# Fitting an antibody to an arginine-rich surface

Arginine poses a two-part chemical problem. Its charged tip attracts carboxylates, while its flat guanidinium group and long stem offer room for packing. Our target, a bacterial SRPBCC family protein, displays several arginines on strands flanked by loops, and the binder is an antibody Fv.

All structures and outcomes here come from computer prediction, not laboratory measurement.

Target: MAHGEASVLIRRPAKEILDFVMDLQRYREVDDKIGPIRWLQREGDTVTFRFRPRLLGLPGPSTTQRVVRTGDERIDITPVPSWQDRILRFKGTFTCADHPDGTVVTRRLDFDFSRPLAVALDSVVTRWLGGDVPRELAAVKARLEG

Starting binder: VH: QVQLQQSGAELVRPGTSVKISCKASGYTFTDYDMGWVKQRPGHGLEWIGDIDPEDGDTNYNEKFKGKATLTADTSSSTAYMQLSSLTSEDSAVYFCATTYKGGKYWGQGTTLTVSS VL: DIQMTQSSSSFSVSLGDRTTITCKASEDVYSYLAWFQQKPGNAPRLLISGTDKLQTGVPSRFSGSGSGKDYTLSITSLQTEDVATYYCQQTDGPTRTFGGGTKLEIK

Folding the sequences together gives this model.
Amino acid sequence: MAHGEASVLIRRPAKEILDFVMDLQRYREVDDKIGPIRWLQREGDTVTFRFRPRLLGLPGPSTTQRVVRTGDERIDITPVPSWQDRILRFKGTFTCADHPDGTVVTRRLDFDFSRPLAVALDSVVTRWLGGDVPRELAAVKARLEG
Amino acid sequence: QVQLQQSGAELVRPGTSVKISCKASGYTFTDYDMGWVKQRPGHGLEWIGDIDPEDGDTNYNEKFKGKATLTADTSSSTAYMQLSSLTSEDSAVYFCATTYKGGKYWGQGTTLTVSS
Amino acid sequence: DIQMTQSSSSFSVSLGDRTTITCKASEDVYSYLAWFQQKPGNAPRLLISGTDKLQTGVPSRFSGSGSGKDYTLSITSLQTEDVATYYCQQTDGPTRTFGGGTKLEIK
């Protein structure tokens, strides 16, 4: 399984940070993994959106993901079931912890590739996420604190 | 230069079908949806539906289900709309519009006249 | 499908005046709303996306605002070239429904 995780202190309330993450048209400006968005549908604390993903700097087939916010504590991101589940399952999270100076945000991504692909991709994607996830969070911090 | 070029005006009889084309250039056709819009003379804009050219997935306005069928040919970067069982209510200008740049780019419109 | 209502079908306004055009959605569209201008014989022109994002080449006298179900397009210092019909469009989800349009005319 490929994965990436990072944390950053953002000098803003958790609500403001998670409001920004849920606004995916704005959020894609700081997350290069989100390519063109074909559509979004929001209902309450859930956003479903279809977009062209980028991984390892390369575009992939369009995918539909479900983004669920739980209060000011977390966002969970899972794929809407599709044929792509035979090749790759994705899971993403944002979690918030209180800090005297703001909020500590932890961003995690898990990529569960099919076994033949896992042999080729797990270490490469994990290495790439080791740079990409901290860069994403730094861009979120810069966008919100600036 | 982004351009959406639609097929020419059509004069057809009631009860027949027509197929209108929209050829896209200047952007990646498969990255964005192609939308279709109806406008009768003196009336407003009606959204018909969208197609995802990558996999052919469609979303229709309920009013146009059974009336309109959207398809796309990625090799020619061309979207199509077929209108079936034509009546005088189908006489209108029809536009295509890409979701590239949030609906900035529209075709020139195709005038359809259904006349007995 | 989300219904979009523009309550006024037409306005008569004077050159240089400020005017506003309103658009009401049948359910929350979460600021996923666009404004278009259309002149006779032409395709619609995108003015504003995402409630308040003015498109390149659109004069700064145009602005958009709103949230929830209620959205507005404002035109300050109306010019003769602003005589047109204005449409809102919701873009929440895969559907793209339009309002009925509001025609601006010069007194």

Numbering runs sequentially along each chain. Each mutant is compared with the parent sequence, the best design up to that point.

## 1. Light-chain Y30->H + G93->H

Light-chain Y30, in CDR-L1, rests against target R42 and hydrogen-bonds to the backbone of target G44. G93, in CDR-L3, pairs backbone to backbone with target L40.

Scored against the target, this variant shows a loss in predicted affinity. It has no reliable pose. Histidine may fall short of G44, or crowd the close approach that glycine allows.

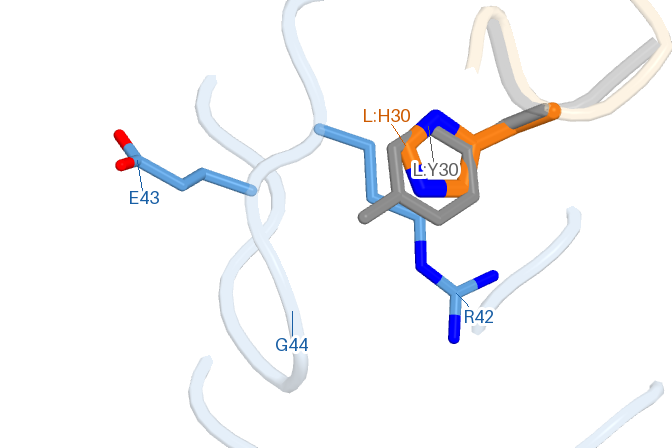
Light-chain Y30->H near target R42, E43 and G44, overlaid on the parent's pose, with the old side chain gray, the new one orange and target residues blue. Here and below, any dashes link polar atoms that lie close in one sampled model; the description keeps to bonds found in a majority of the models.

## 2. Heavy-chain D33->R + light-chain Y30->T + Y32->F

Heavy-chain D33, in CDR-H1, forms a salt bridge with target R38. Light-chain Y30 and Y32 lie against target R42 and L40, respectively.

With these mutations, the binder likely ranks far below the parent sequence. Its placement is uncertain. An arginine facing R38 plausibly repels it, though both tyrosine changes could also contribute.

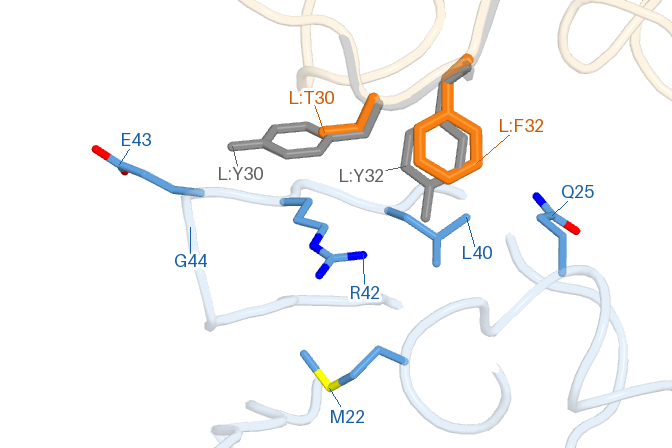
Light-chain Y32->F + Y30->T, overlaid on the parent's pose, near target L40, R42, E43 and G44.

## 3. Heavy-chain D31->E

Heavy-chain D31, in CDR-H1, touches target P36 and R52, forming a salt bridge with the latter.

The variant's engagement with the target likely fades. No dependable pose emerges. The charge is unchanged, so glutamate's extra length may fit poorly in these surroundings.

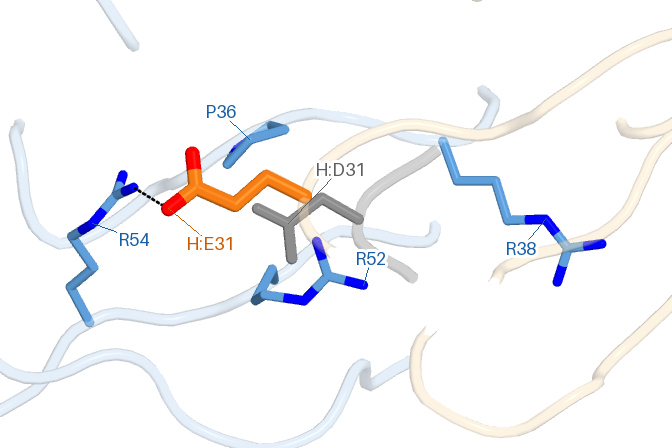
Heavy-chain D31->E with target P36, R38, R52 and R54.

## 4. Light-chain P94->V

Light-chain P94, in CDR-L3, sits against target W39.

This mutation is predicted to render the binder much less sticky, and leaves its position unresolved. Valine is also hydrophobic, so proline probably supplies something more specific: a ring to lay against tryptophan, or a restraint on the loop.

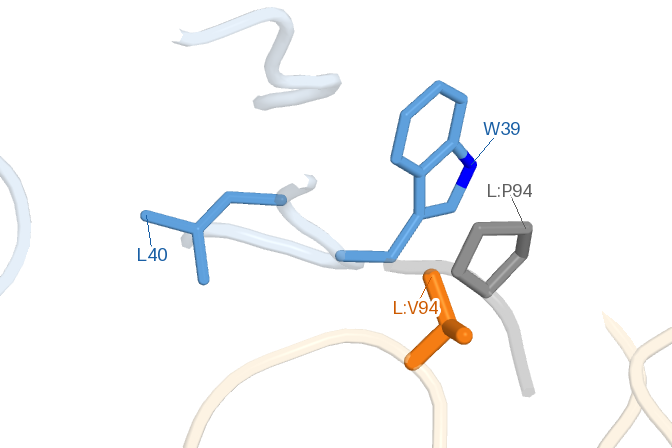
Light-chain P94->V with target W39 and L40.

## 5. Heavy-chain Y32->A + light-chain P94->M

Heavy-chain Y32 covers target P36, while light-chain P94 meets target W39.

The computed result is a large loss in affinity, without a trustworthy pose. Both mutations remove a pairing of proline with an aromatic ring. The result fits a need for proline at 94, but the alanine may share the blame.

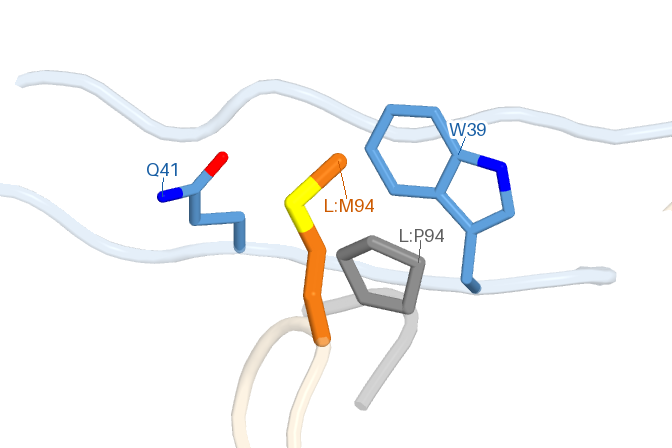
Light-chain P94->M with target W39 and Q41.

## 6. Heavy-chain D31->E + E54->W

Heavy-chain D31 pairs with target R52. E54, in CDR-H2, forms salt bridges with target R38 and R52 and hydrogen-bonds to target S62.

With this pair, the binder likely ranks above the parent sequence, and replaces it.

E31 keeps the R52 salt bridge, and W54 lies against R52 and target P59. Nearby acids regroup: heavy-chain D50 and D57 engage R38, while D52 switches from R38 to R52. Since D31->E alone hurts, tryptophan probably drives the gain, covering arginine and proline while its neighbors handle the charge.

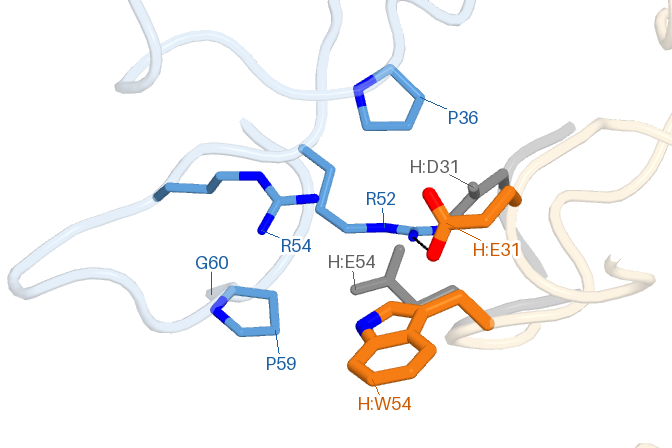
Heavy-chain E54->W + D31->E near target R52, P59 and G60, with the old binder overlaid on the new pose.

## 7. Heavy-chain E31->Q + D33->K

Heavy-chain E31 and D33 form salt bridges with target R52 and R38, respectively.

This variant's engagement likely fades sharply, and no convincing pose is found. Neutralizing one acid and reversing the other presumably weakens the attraction to this positive patch.

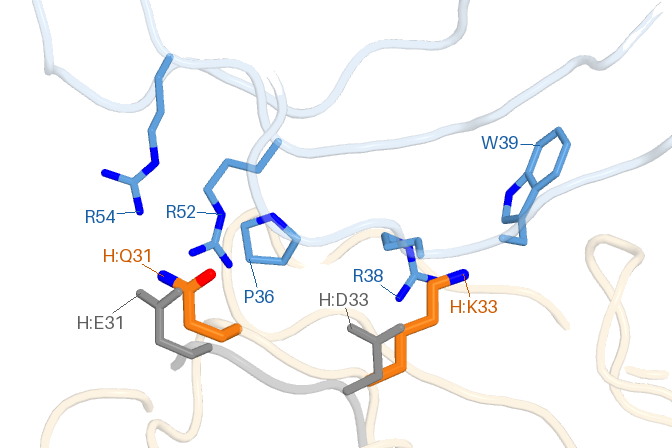
Heavy-chain E31->Q + D33->K, overlaid on the parent's pose, near target R38 and R52.

## 8. Heavy-chain T30->S + light-chain D92->S

Heavy-chain T30, in CDR-H1, makes a backbone hydrogen bond to target R52. Light-chain D92, in CDR-L3, touches target Q41 and hydrogen-bonds to the backbone of target R42.

The serines are expected to make the binder much less sticky. The pose is uncertain. Serine at 92 may be too short to reach R42, though neither mutation is tested alone.

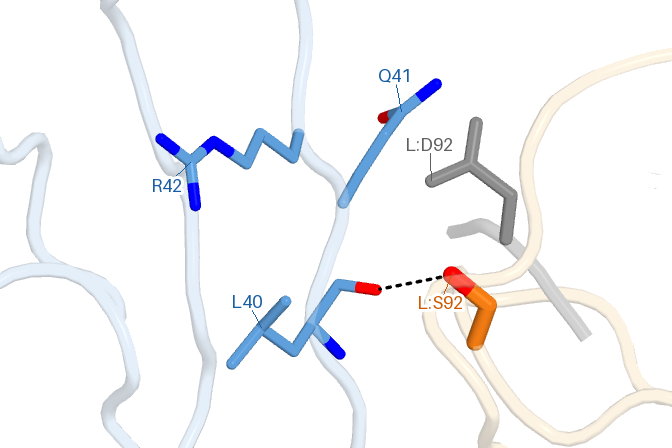
Light-chain D92->S with target L40, Q41 and R42.

## 9. Heavy-chain T58->W + light-chain Y30->N + D92->N

Heavy-chain T58, in CDR-H2, only grazes target R38. Light-chain Y30 contacts target R42, E43 and G44, and D92 contacts Q41 and the R42 backbone.

Scored against the target, the trio gives a predicted gain in affinity and becomes the parent sequence.

W58 still only brushes R38. N92 preserves aspartate's contacts, suggesting that charge is dispensable there. N30 retains only R42, and heavy-chain E31 and D50 lose their salt bridges. These contacts do not explain the gain.

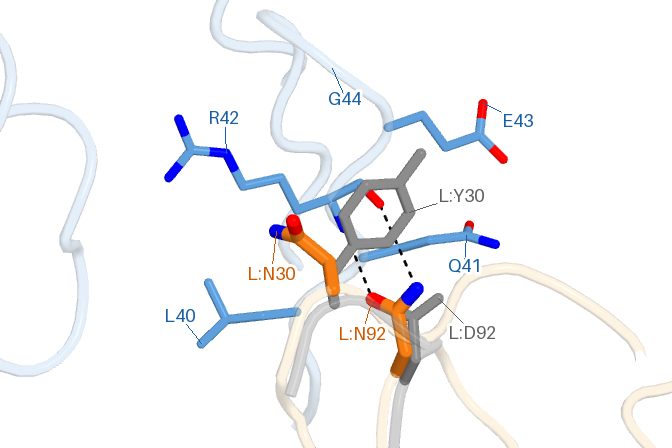
Light-chain D92->N + Y30->N with target Q41, R42, E43 and G44.

## 10. Light-chain N30->Y

Light-chain N30 leans on target R42. This mutation returns the starting residue.

With N30->Y, the binder likely ranks above the parent sequence, so tyrosine is carried forward.

Its ring spans target R42, E43 and G44, and the hydrogen bond to the G44 backbone returns. Tyrosine's reach probably matters, and the previous gain seems to come from heavy-chain W58, light-chain N92 or both.

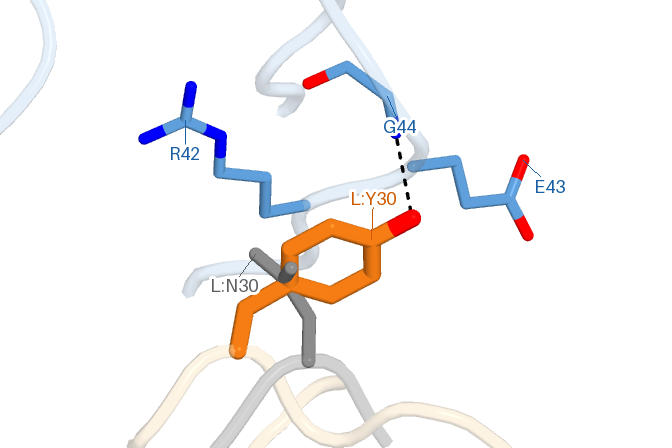
Light-chain N30->Y with target R42, E43 and G44.

## 11. Heavy-chain T30->W + D33->E + light-chain Y32->P

Heavy-chain T30 now makes its backbone hydrogen bond to target R38, which also pairs with D33. Light-chain Y32 rests on target L40.

The variant's engagement likely drops steeply.

W30 reaches target P59 and R52, and E33 keeps the salt bridge. However, P32 gives up L40, and neighboring light-chain Y30 loses target E43 and G44. Proline may distort CDR-L1, though its effect is not isolated.

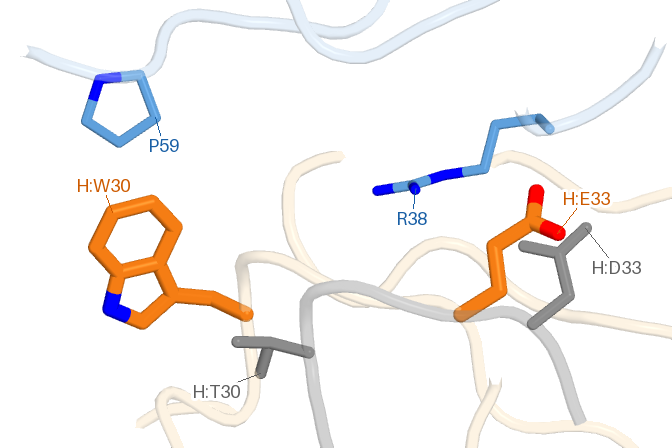
Heavy-chain T30->W + D33->E with target R38 and P59.

## 12. Heavy-chain G103->S + light-chain K53->Y

Neither heavy-chain G103, in CDR-H3, nor light-chain K53, in CDR-L2, touches the target consistently.

Together, the mutations render the binder stickier in the prediction, and both are kept.

Y53 settles against R26 on a target helix, S103 makes no lasting contact, and heavy-chain D50 regains its R38 salt bridge. Swapping a positive charge for a ring beside arginine is a plausible explanation, although serine could help indirectly.

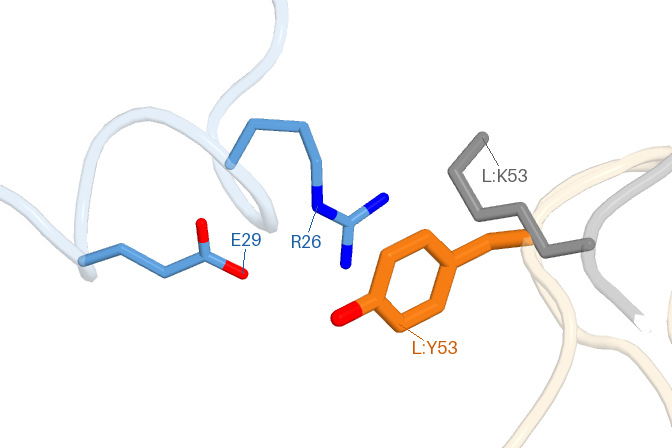
Light-chain K53->Y with target R26 and E29.

## 13. Heavy-chain W54->E + light-chain Y30->F + Y53->I

Heavy-chain W54 covers target R52 and the loop from P59 to P61. Light-chain Y30 spans target R42 to G44, and Y53 meets target R26.

The predicted outcome is a large loss in affinity.

E54 keeps only R52. F30 packs like tyrosine but lacks the hydroxyl to bond with G44, and I53 loses R26. Any of these losses could contribute.

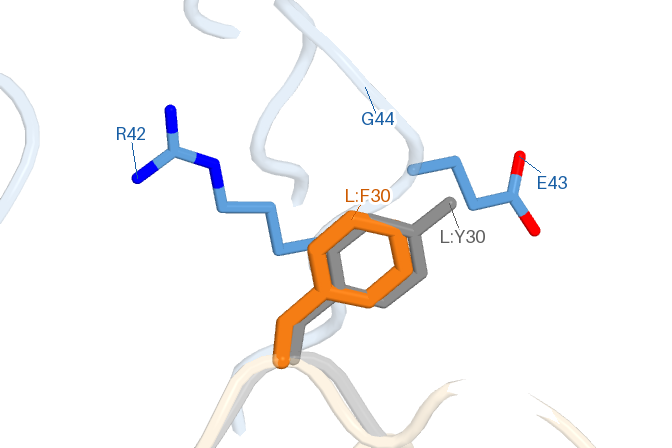
Light-chain Y30->F with target R42, E43 and G44.

## 14. Heavy-chain E31->D + W54->E

Heavy-chain E31 now forms a salt bridge with target R54 and touches target P59, while W54 covers target R52 and the P59 loop.

With both starting residues restored, the binder likely ranks far below the parent sequence.

D31 merely skims target P36, and E54 touches R52 without covering the loop. This suggests that glutamate's reach at 31 is useful when tryptophan occupies 54.

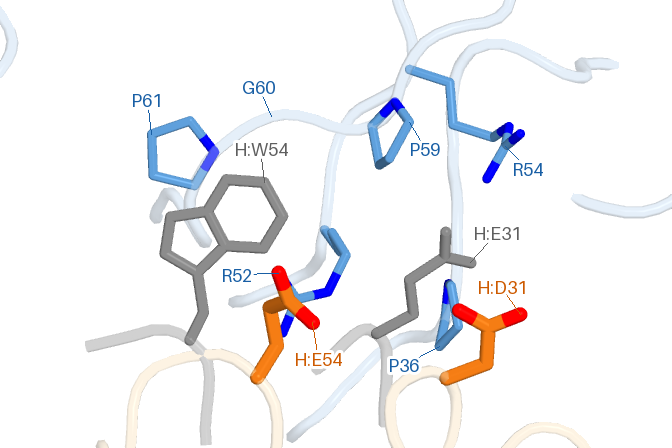
Heavy-chain W54->E + E31->D with target R52, R54, P59, G60 and P61.

## What this target wants

The best design is mutant 12, carrying heavy-chain D31->E + E54->W + T58->W + G103->S and light-chain K53->Y + D92->N. It is predicted to bind far better than the start, with a confidently modelled interface.

Final binder: VH: QVQLQQSGAELVRPGTSVKISCKASGYTFTEYDMGWVKQRPGHGLEWIGDIDPWDGDWNYNEKFKGKATLTADTSSSTAYMQLSSLTSEDSAVYFCATTYKGSKYWGQGTTLTVSS VL: DIQMTQSSSSFSVSLGDRTTITCKASEDVYSYLAWFQQKPGNAPRLLISGTDYLQTGVPSRFSGSGSGKDYTLSITSLQTEDVATYYCQQTNGPTRTFGGGTKLEIK

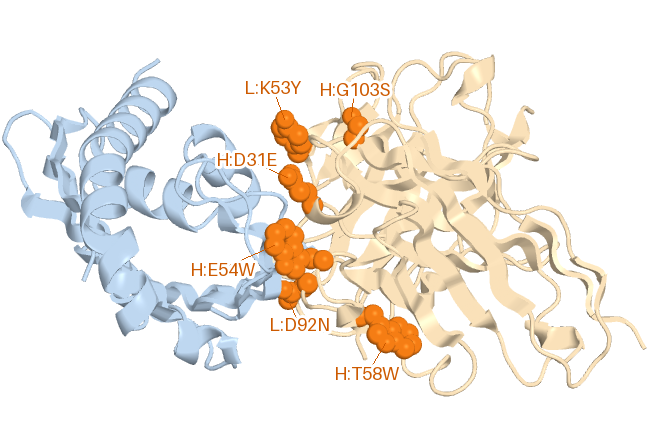
The final complex, with the target pale blue, the binder pale orange and side chains that differ from the start as orange spheres.

The predictions favor acids and aromatic rings working together. On the heavy chain, aspartates at 33, 50 and 57 gather around target R38, and D52 pairs with target R52. Tryptophan at 54 covers R52 and the adjoining loop, accompanied by E31 reaching target R54.

On the light chain, they favor tyrosines at 30, 32 and 53, facing target R42 to G44, L40 and R26, respectively. In CDR-L3, N92, G93 and R96 hydrogen-bond to the target backbone, while P94 fits against target W39.

The predictions argue against replacing light-chain P94 and, less conclusively because other mutations come along, against positive charge at heavy-chain 33 or losing those aromatic side chains. Even heavy-chain D31->E depends on its context, so conservative swaps deserve caution too.